# Designing an antibody Fv against a plasmid stabilization protein

The target is a plasmid stabilization protein from Pseudomonadota: MRFRQLRGAIRDLDEALVHYARIHATLVRSLADEVGVARQRIGEQPDAWHPLGAGLRRYVLRRFPYTIIYRADPEEIVIVAYAHQRRRPGFWRNRLRTDE

The starting Fv, numbered sequentially along its heavy (H:) and light (L:) chains, is: VH: EVQLQQSGPELVQPGASVKISCKTSGYTFTKHAMHWVKQSHGKSLEWIGGIFPAFDITSYKQSFKDKATLTVDKSSSTAYMELNSLTSEDSAVYYCATEDRGYWGQGTLVTVSA VL: DILLTQSPAILSVSPGERVSFSCRASQSVNYYLHWFQQRINGSPRLLIEYATDLASGIPSRFSGSGSGTDFTLTINSVESEDIADYYCQQDLMLPWTFGSGTKLEIK

In silico complex, binder last:
Amino acid sequence: MRFRQLRGAIRDLDEALVHYARIHATLVRSLADEVGVARQRIGEQPDAWHPLGAGLRRYVLRRFPYTIIYRADPEEIVIVAYAHQRRRPGFWRNRLRTDE
Amino acid sequence: EVQLQQSGPELVQPGASVKISCKTSGYTFTKHAMHWVKQSHGKSLEWIGGIFPAFDITSYKQSFKDKATLTVDKSSSTAYMELNSLTSEDSAVYYCATEDRGYWGQGTLVTVSA
Amino acid sequence: DILLTQSPAILSVSPGERVSFSCRASQSVNYYLHWFQQRINGSPRLLIEYATDLASGIPSRFSGSGSGTDFTLTINSVESEDIADYYCQQDLMLPWTFGSGTKLEIK
Repeated sequence: MRFRQLRGAIRDLDEALVHYARIHATLVRSLADEVGVARQRIGEQPDAWHPLGAGLRRYVLRRFPYTIIYRADPEEIVIVAYAHQRRRPGFWRNRLRTDE
Repeated sequence: EVQLQQSGPELVQPGASVKISCKTSGYTFTKHAMHWVKQSHGKSLEWIGGIFPAFDITSYKQSFKDKATLTVDKSSSTAYMELNSLTSEDSAVYYCATEDRGYWGQGTLVTVSA
Repeated sequence: DILLTQSPAILSVSPGERVSFSCRASQSVNYYLHWFQQRINGSPRLLIEYATDLASGIPSRFSGSGSGTDFTLTINSVESEDIADYYCQQDLMLPWTFGSGTKLEIK
């Protein structure tokens, strides 16, 4: 199963890592590790996580206030966003039109 | 509806220890850092340290490294700060505050009597 | 540690006047500068985050400006409820640091 990240998703993760570096450097590694595990679990079982409709699903991180928004296509998994829980629902929808 | 409720005022003798609690509600306690701040009478605010509950990761301002100990109880969504070997210089109001600075406890007055 | 210098120590103004509070950082904090209000016997209350962003529930008469090392909090028409101490705070780097504060008095 191939992974692809939209440009907005890359930015979301970069901003999250910068944020936690300002709190404690160890949290940067912890976030990166949890995201890595989350992506592995999504890749192993793309249909196991909460559906959002239109082929979209979400994976809620256990220890950080972020949700991975992804689309499970037949041959690839597209990471649409790393959404902080305080962001407006659906803020990432424009990414589906523009970052194809 | 985020609330941080701190324990009540403390009157203690020099050399003693005190443990201040900060009980939280209205947000996911384990996913956000909690910070502790000291305010001596007539003085500005001074950051003591912070703790990230999910990992028990702590950081301290160097001057508080041997003075303060930060802990959490995840099951009760409560943060704690213990101050040891108290002196008159430790008399202050102590606050807990959320990671985003948007919510603060009501403060805990610690008075170290002579 | 990043030193924040607030001036003046006391501002005394009449109701309805425009007032500005100054905060200067010893090195650049980019936009990681926040402003707090603290009324007598009260806890700090976040007014402005990230130099310019009004915090939730804060009246629009409050605004913030600046970046880098020079920052300003402004109240465009002071009300009697604004009697308080005002602090700037940076969180670009640990430890967090706070300015010494500016006391606002109403004539």

All structures and binding changes described here are computed predictions, not experimental observations.

## Step 1: Valine at H:31

Valine in place of H:Lys31, in CDR-H1, is far inferior to the starting design by the score. The lysine hydrogen-bonds to the backbone of target Leu61 and lies against Arg63, Phe64 and Pro65. The variant cannot be placed reliably on the target, plausibly because valine has neither lysine's reach nor its polar tip.

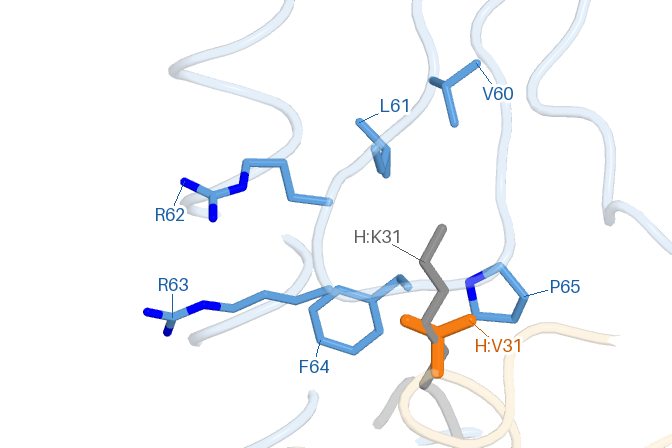
Valine (orange) in place of H:Lys31 (gray), with target residues Val60 to Pro65 in blue. The close-ups each come from a single predicted structure, whose polar contacts are dashed; a bond that most other predictions lack is treated as absent in the text.

## Step 2: Leucine at H:55

Leucine in place of H:Phe55, in CDR-H2, is superior by the score and becomes the running best. Phenylalanine touches target Leu27, Ser30, Arg63 and Phe64, whereas leucine keeps only Arg63. Nearby H:Phe52 also loses contact with target Tyr20. These losses do not explain the gain, though a smaller hydrophobic side chain may be easier to accommodate.

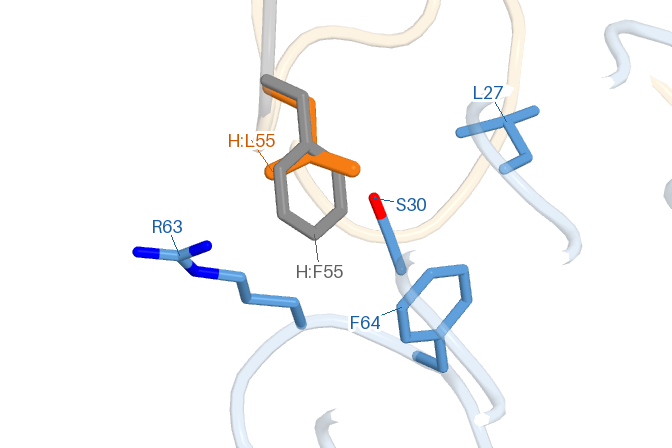
Leucine in place of H:Phe55, with target Leu27, Ser30, Arg63 and Phe64.

## Step 3: Valine at H:52

With valine in place of H:Phe52, also in CDR-H2, the design is far inferior to the running best by the score. The ring rests against target Leu27 and Phe64, spanning a helix and a loop. No dependable complex emerges with valine, which is probably too short to cover this hydrophobic patch.

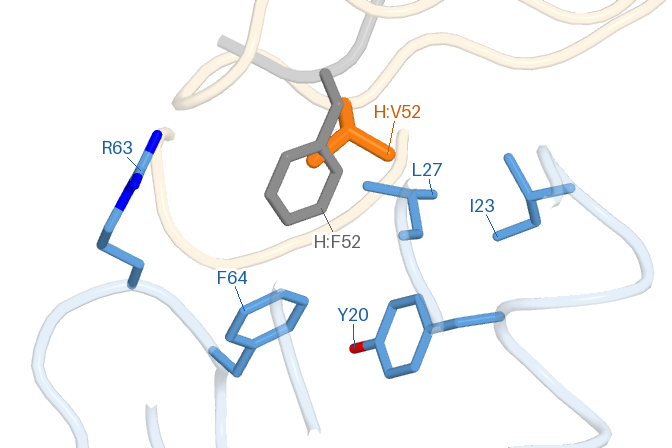
Valine in place of H:Phe52, with target Tyr20, Ile23, Leu27, Arg63 and Phe64.

## Step 4: Tryptophan at H:59

Tryptophan in place of H:Ser59, in CDR-H2, is inferior by the score. Serine only grazes target Ile23 and His24. Tryptophan settles against both, while H:Ile57 loses its contact with target Leu27. That trade may be unfavorable in this design, but the contacts alone do not establish why.

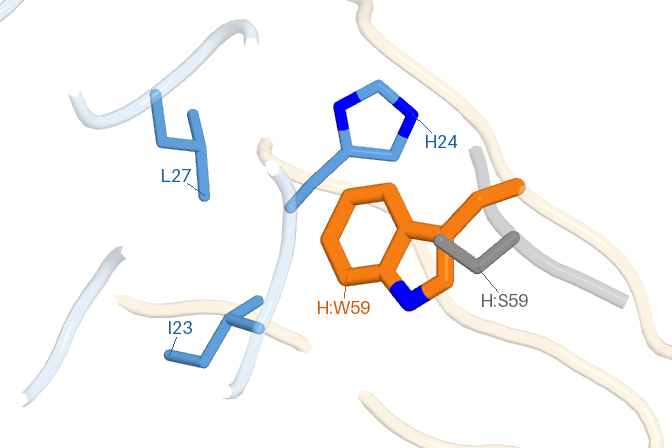
Tryptophan in place of H:Ser59, with target Ile23, His24 and Leu27.

## Step 5: Valine at H:31, alongside H:Leu55

Valine in place of H:Lys31, now in the design carrying H:Leu55, is again far inferior by the score. Lysine makes the same contacts with target Leu61 and Arg63 to Pro65, and its removal again leaves the binding mode uncertain. The CDR-H2 mutation does not appear to ease reliance on this lysine.

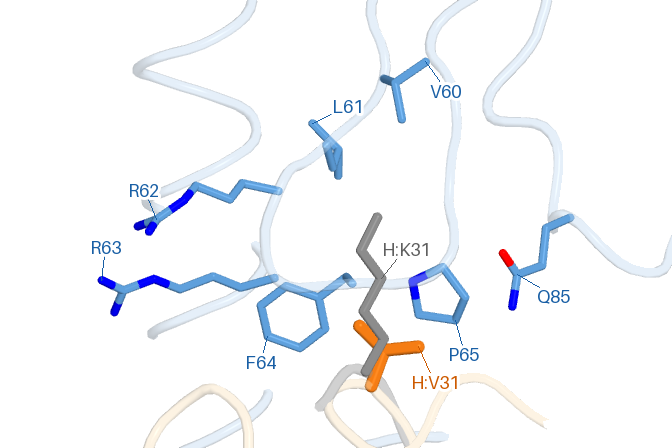
Valine in place of H:Lys31, with target Val60 to Pro65 and Gln85.

## Step 6: Histidine at H:100

Histidine in place of H:Asp100, in CDR-H3, proves far inferior by the score. Aspartate forms a salt bridge with target Arg86, which a mostly neutral histidine cannot reproduce. The variant has no well-defined placement, suggesting that the present design depends on this charge pair.

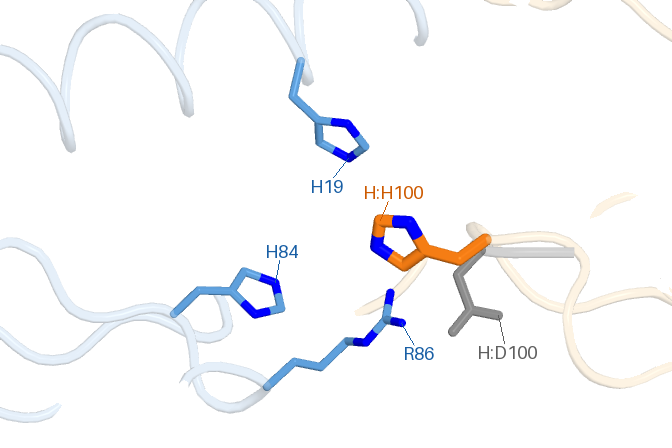
Histidine in place of H:Asp100, with target His19, His84 and Arg86.

## Step 7: Mutations at H:28, H:31 and H:100

This step combines serine in place of H:Thr28, valine in place of H:Lys31 and histidine in place of H:Asp100. By the score, it is far inferior. H:Thr28, in CDR-H1, has no lasting target contact, but the other mutations remove the partners of target Leu61 and Arg86, and the modelled complex is unreliable. Both are costly alone, so they probably contribute here; the serine's effect is unknown.

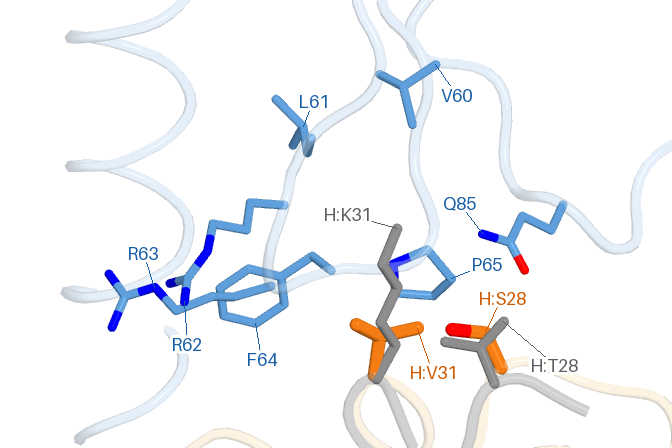
Valine in place of H:Lys31 and serine in place of H:Thr28, with target Val60 to Pro65 and Gln85.

## Step 8: Mutations at H:54, H:55 and L:91

Serine in place of H:Ala54, phenylalanine in place of H:Leu55 and glycine in place of L:Asp91 are together far inferior by the score. In the running best, both heavy-chain residues touch target Arg63, while L:Asp91 in CDR-L3 holds target Arg22 through a salt bridge and a backbone hydrogen bond. The variant's contacts cannot be assigned. Losing the salt bridge is a plausible cause, but that mutation is not tested alone.

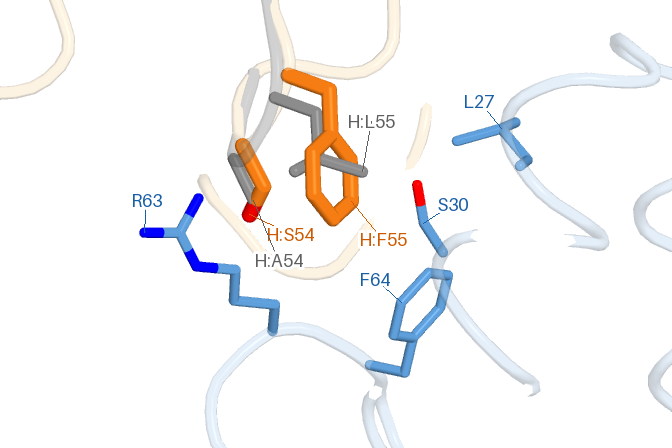
Phenylalanine in place of H:Leu55 and serine in place of H:Ala54, with target Leu27, Ser30, Arg63 and Phe64.

## Step 9: Mutations at H:57, H:100 and L:30

Valine in place of H:Ile57, histidine in place of H:Asp100 and arginine in place of L:Asn30 give a design far inferior by the score. In CDR-H2, valine retains isoleucine's contacts with target His24, Thr26 and Leu27. Neither residue at L:30, in CDR-L1, engages the target steadily. Histidine lies against target Arg86 and hydrogen-bonds to it, replacing the salt bridge. Step 6 makes this exchange the leading suspect, without clearing the others.

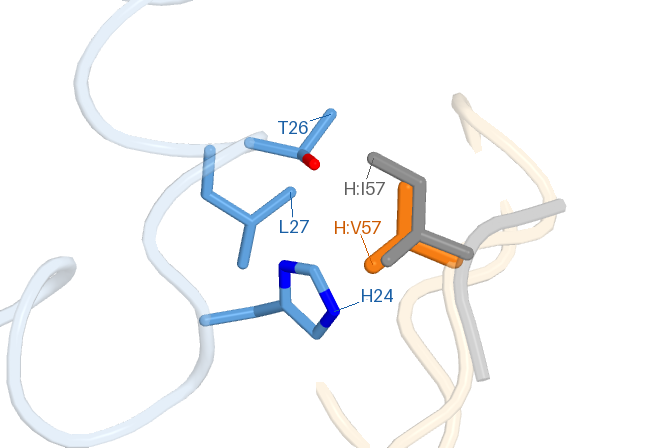
Valine in place of H:Ile57, with target His24, Thr26 and Leu27.

## Step 10: Methionine at H:99

Methionine in place of H:Glu99, in CDR-H3, is far inferior by the score. Glutamate hydrogen-bonds to target His19 and touches Ile23. Methionine is similar in length but uncharged and a poor hydrogen-bond acceptor, which may be why no convincing bound arrangement is found.

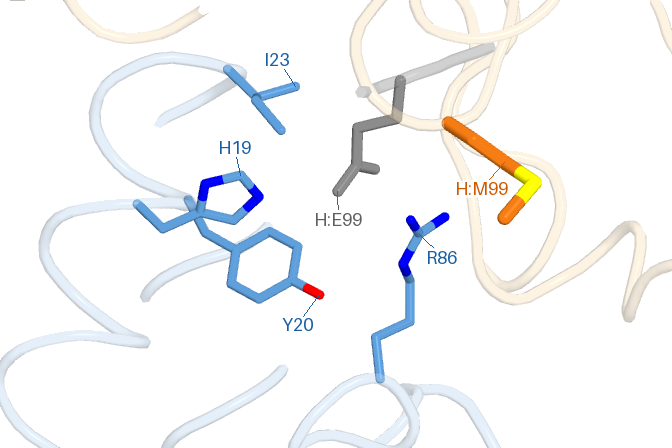
Methionine in place of H:Glu99, overlaid on the earlier design's pose, with target His19, Tyr20, Ile23 and Arg86.

## Step 11: Leucine at H:59

Putting leucine in place of H:Ser59 leaves the design far inferior by the score. Serine's contact with target Ile23 and His24 is marginal, and leucine's position is unresolved, so the contacts do not explain so large a drop. Added hydrophobicity alone seems insufficient here.

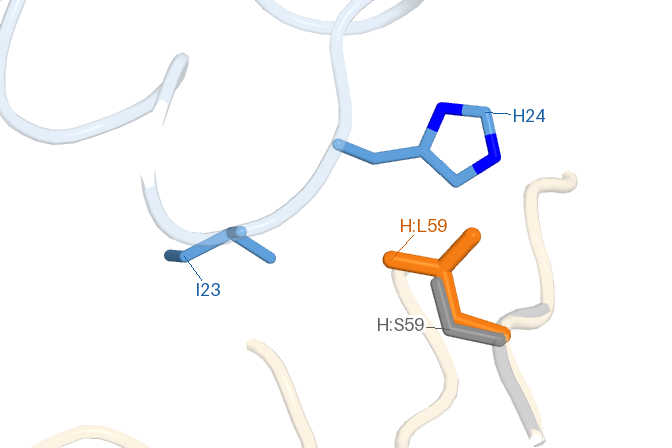
Leucine in place of H:Ser59, overlaid on the earlier design's pose, with target Ile23 and His24.

## Step 12: Mutations at H:55, H:100 and L:92

Here phenylalanine in place of H:Leu55 joins histidine in place of H:Asp100 and phenylalanine in place of L:Leu92. The combination is far inferior by the score. It reverses step 2 beside target Arg63, removes the salt bridge to target Arg86 and enlarges a CDR-L3 residue that only brushes target Arg22. No trustworthy structure results, and the three effects cannot be separated.

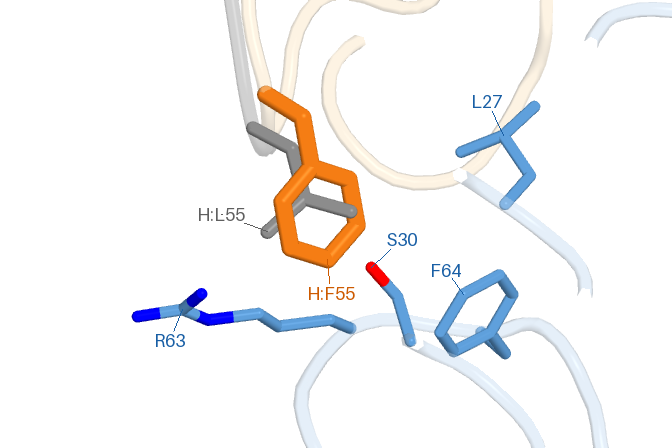
Phenylalanine in place of H:Leu55, with target Leu27, Ser30, Arg63 and Phe64.

## Step 13: Glutamine at L:94

Glutamine in place of L:Leu94, in CDR-L3, is superior by the score and joins H:Leu55 in the running best. Leucine makes a nonpolar contact with target Ile23, whereas glutamine hydrogen-bonds to that residue's backbone. Ile23 lies at the end of a helix, where backbone carbonyls often lack partners, so an amide donor probably suits the site.

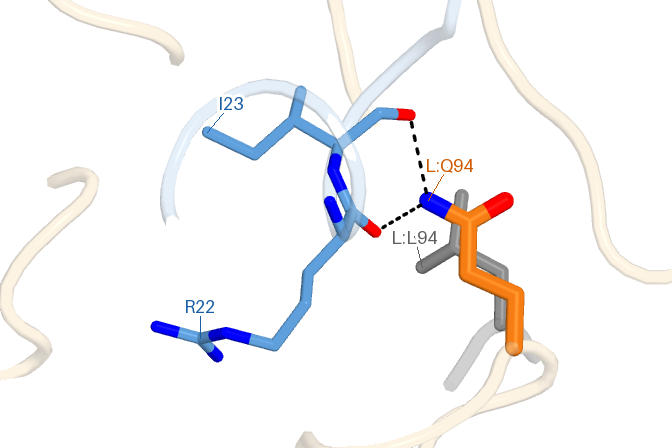
Glutamine in place of L:Leu94, with target Arg22 and Ile23.

## Step 14: Mutations at H:28, H:59 and H:100

Serine in place of H:Thr28, tryptophan in place of H:Ser59 and histidine in place of H:Asp100 are together superior by the score, and all enter the running best. H:Ser28 only skims target Gln85, as threonine does. Tryptophan again fills out the contact with target Ile23 and His24 while H:Ile57 loses target Leu27. Histidine again exchanges the salt bridge for a hydrogen bond and close contact with target Arg86.

The tryptophan and histidine are each unfavorable alone in steps 4 and 6. They may benefit from one another, from H:Ser28 or from the newly present L:Gln94, but no variant isolates the cause.

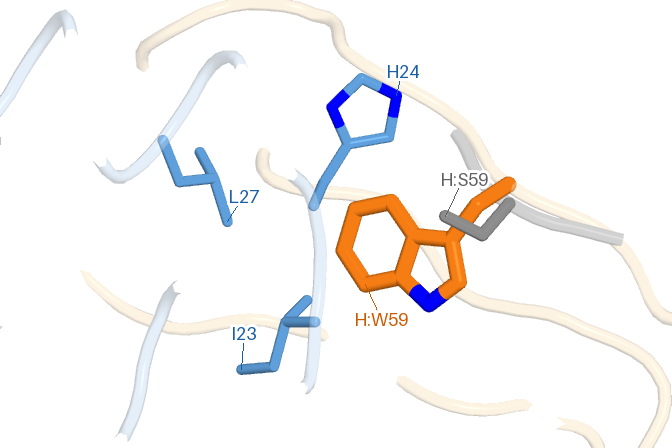
Tryptophan in place of H:Ser59, with target Ile23, His24 and Leu27.

## Step 15: Phenylalanine at L:32

Phenylalanine in place of L:Tyr32, in CDR-L1, is far inferior by the score. Tyrosine lies against target Arg22, and the variant's fit to the target is uncertain. Only a hydroxyl is removed, so its polarity may matter, although no hydrogen bond to the target accounts for the loss.

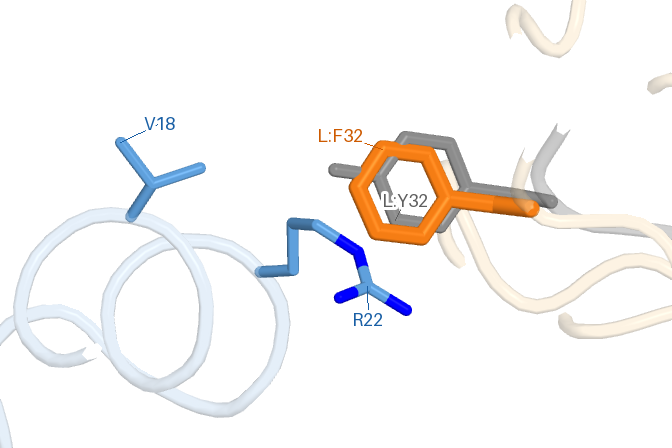
Phenylalanine in place of L:Tyr32, with target Val18 and Arg22.

## What the target wants from a binder

The overall best design comes from step 14: VH: EVQLQQSGPELVQPGASVKISCKTSGYSFTKHAMHWVKQSHGKSLEWIGGIFPALDITWYKQSFKDKATLTVDKSSSTAYMELNSLTSEDSAVYYCATEHRGYWGQGTLVTVSA VL: DILLTQSPAILSVSPGERVSFSCRASQSVNYYLHWFQQRINGSPRLLIEYATDLASGIPSRFSGSGSGTDFTLTINSVESEDIADYYCQQDLMQPWTFGSGTKLEIK

It carries H:Ser28, H:Leu55, H:Trp59, H:His100 and L:Gln94. It is far superior to the start by the score, and its interface is predicted with confidence.

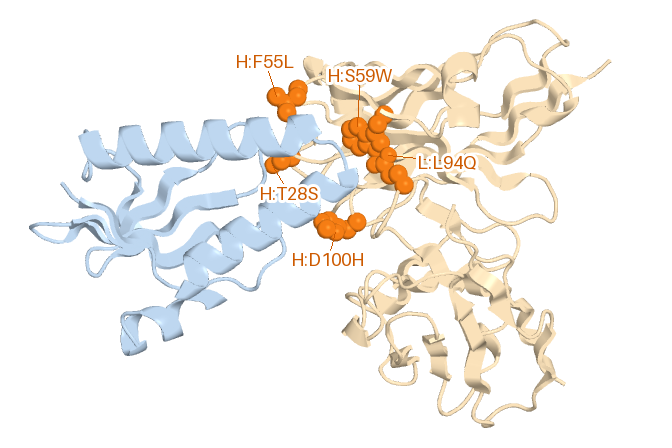
The final complex, with the target pale blue, the binder pale orange and side chains that differ from the start as orange spheres.

At the target loop from Leu61 to Pro65, the predictions favor a long hydrogen-bond donor, H:Lys31, with H:His32 beside Pro65. They favor aromatic H:Phe52 across target Leu27 and Phe64, but leucine over phenylalanine at H:55, which meets target Arg63 together with H:Ala54.

Along the target helix, they favor polar partners: H:Glu99 for His19, acidic L:Asp91 for Arg22, and L:Gln94 for the backbone of Arg22 and Ile23. Around these, L:Tyr32 rests against target Arg22, L:Trp96 and H:Trp59 cover Ile23, and H:Ile57 meets His24 and Thr26. Target Arg86 still has an acidic partner in the best design, framework residue L:Glu49, alongside H:His100.

The predictions argue against valine at H:31 or H:52, leucine at H:59, and removing the polar groups of H:Glu99 or L:Tyr32. They support H:Trp59 and H:His100 only in the combination with H:Ser28 and L:Gln94, so neither should be assumed to help alone.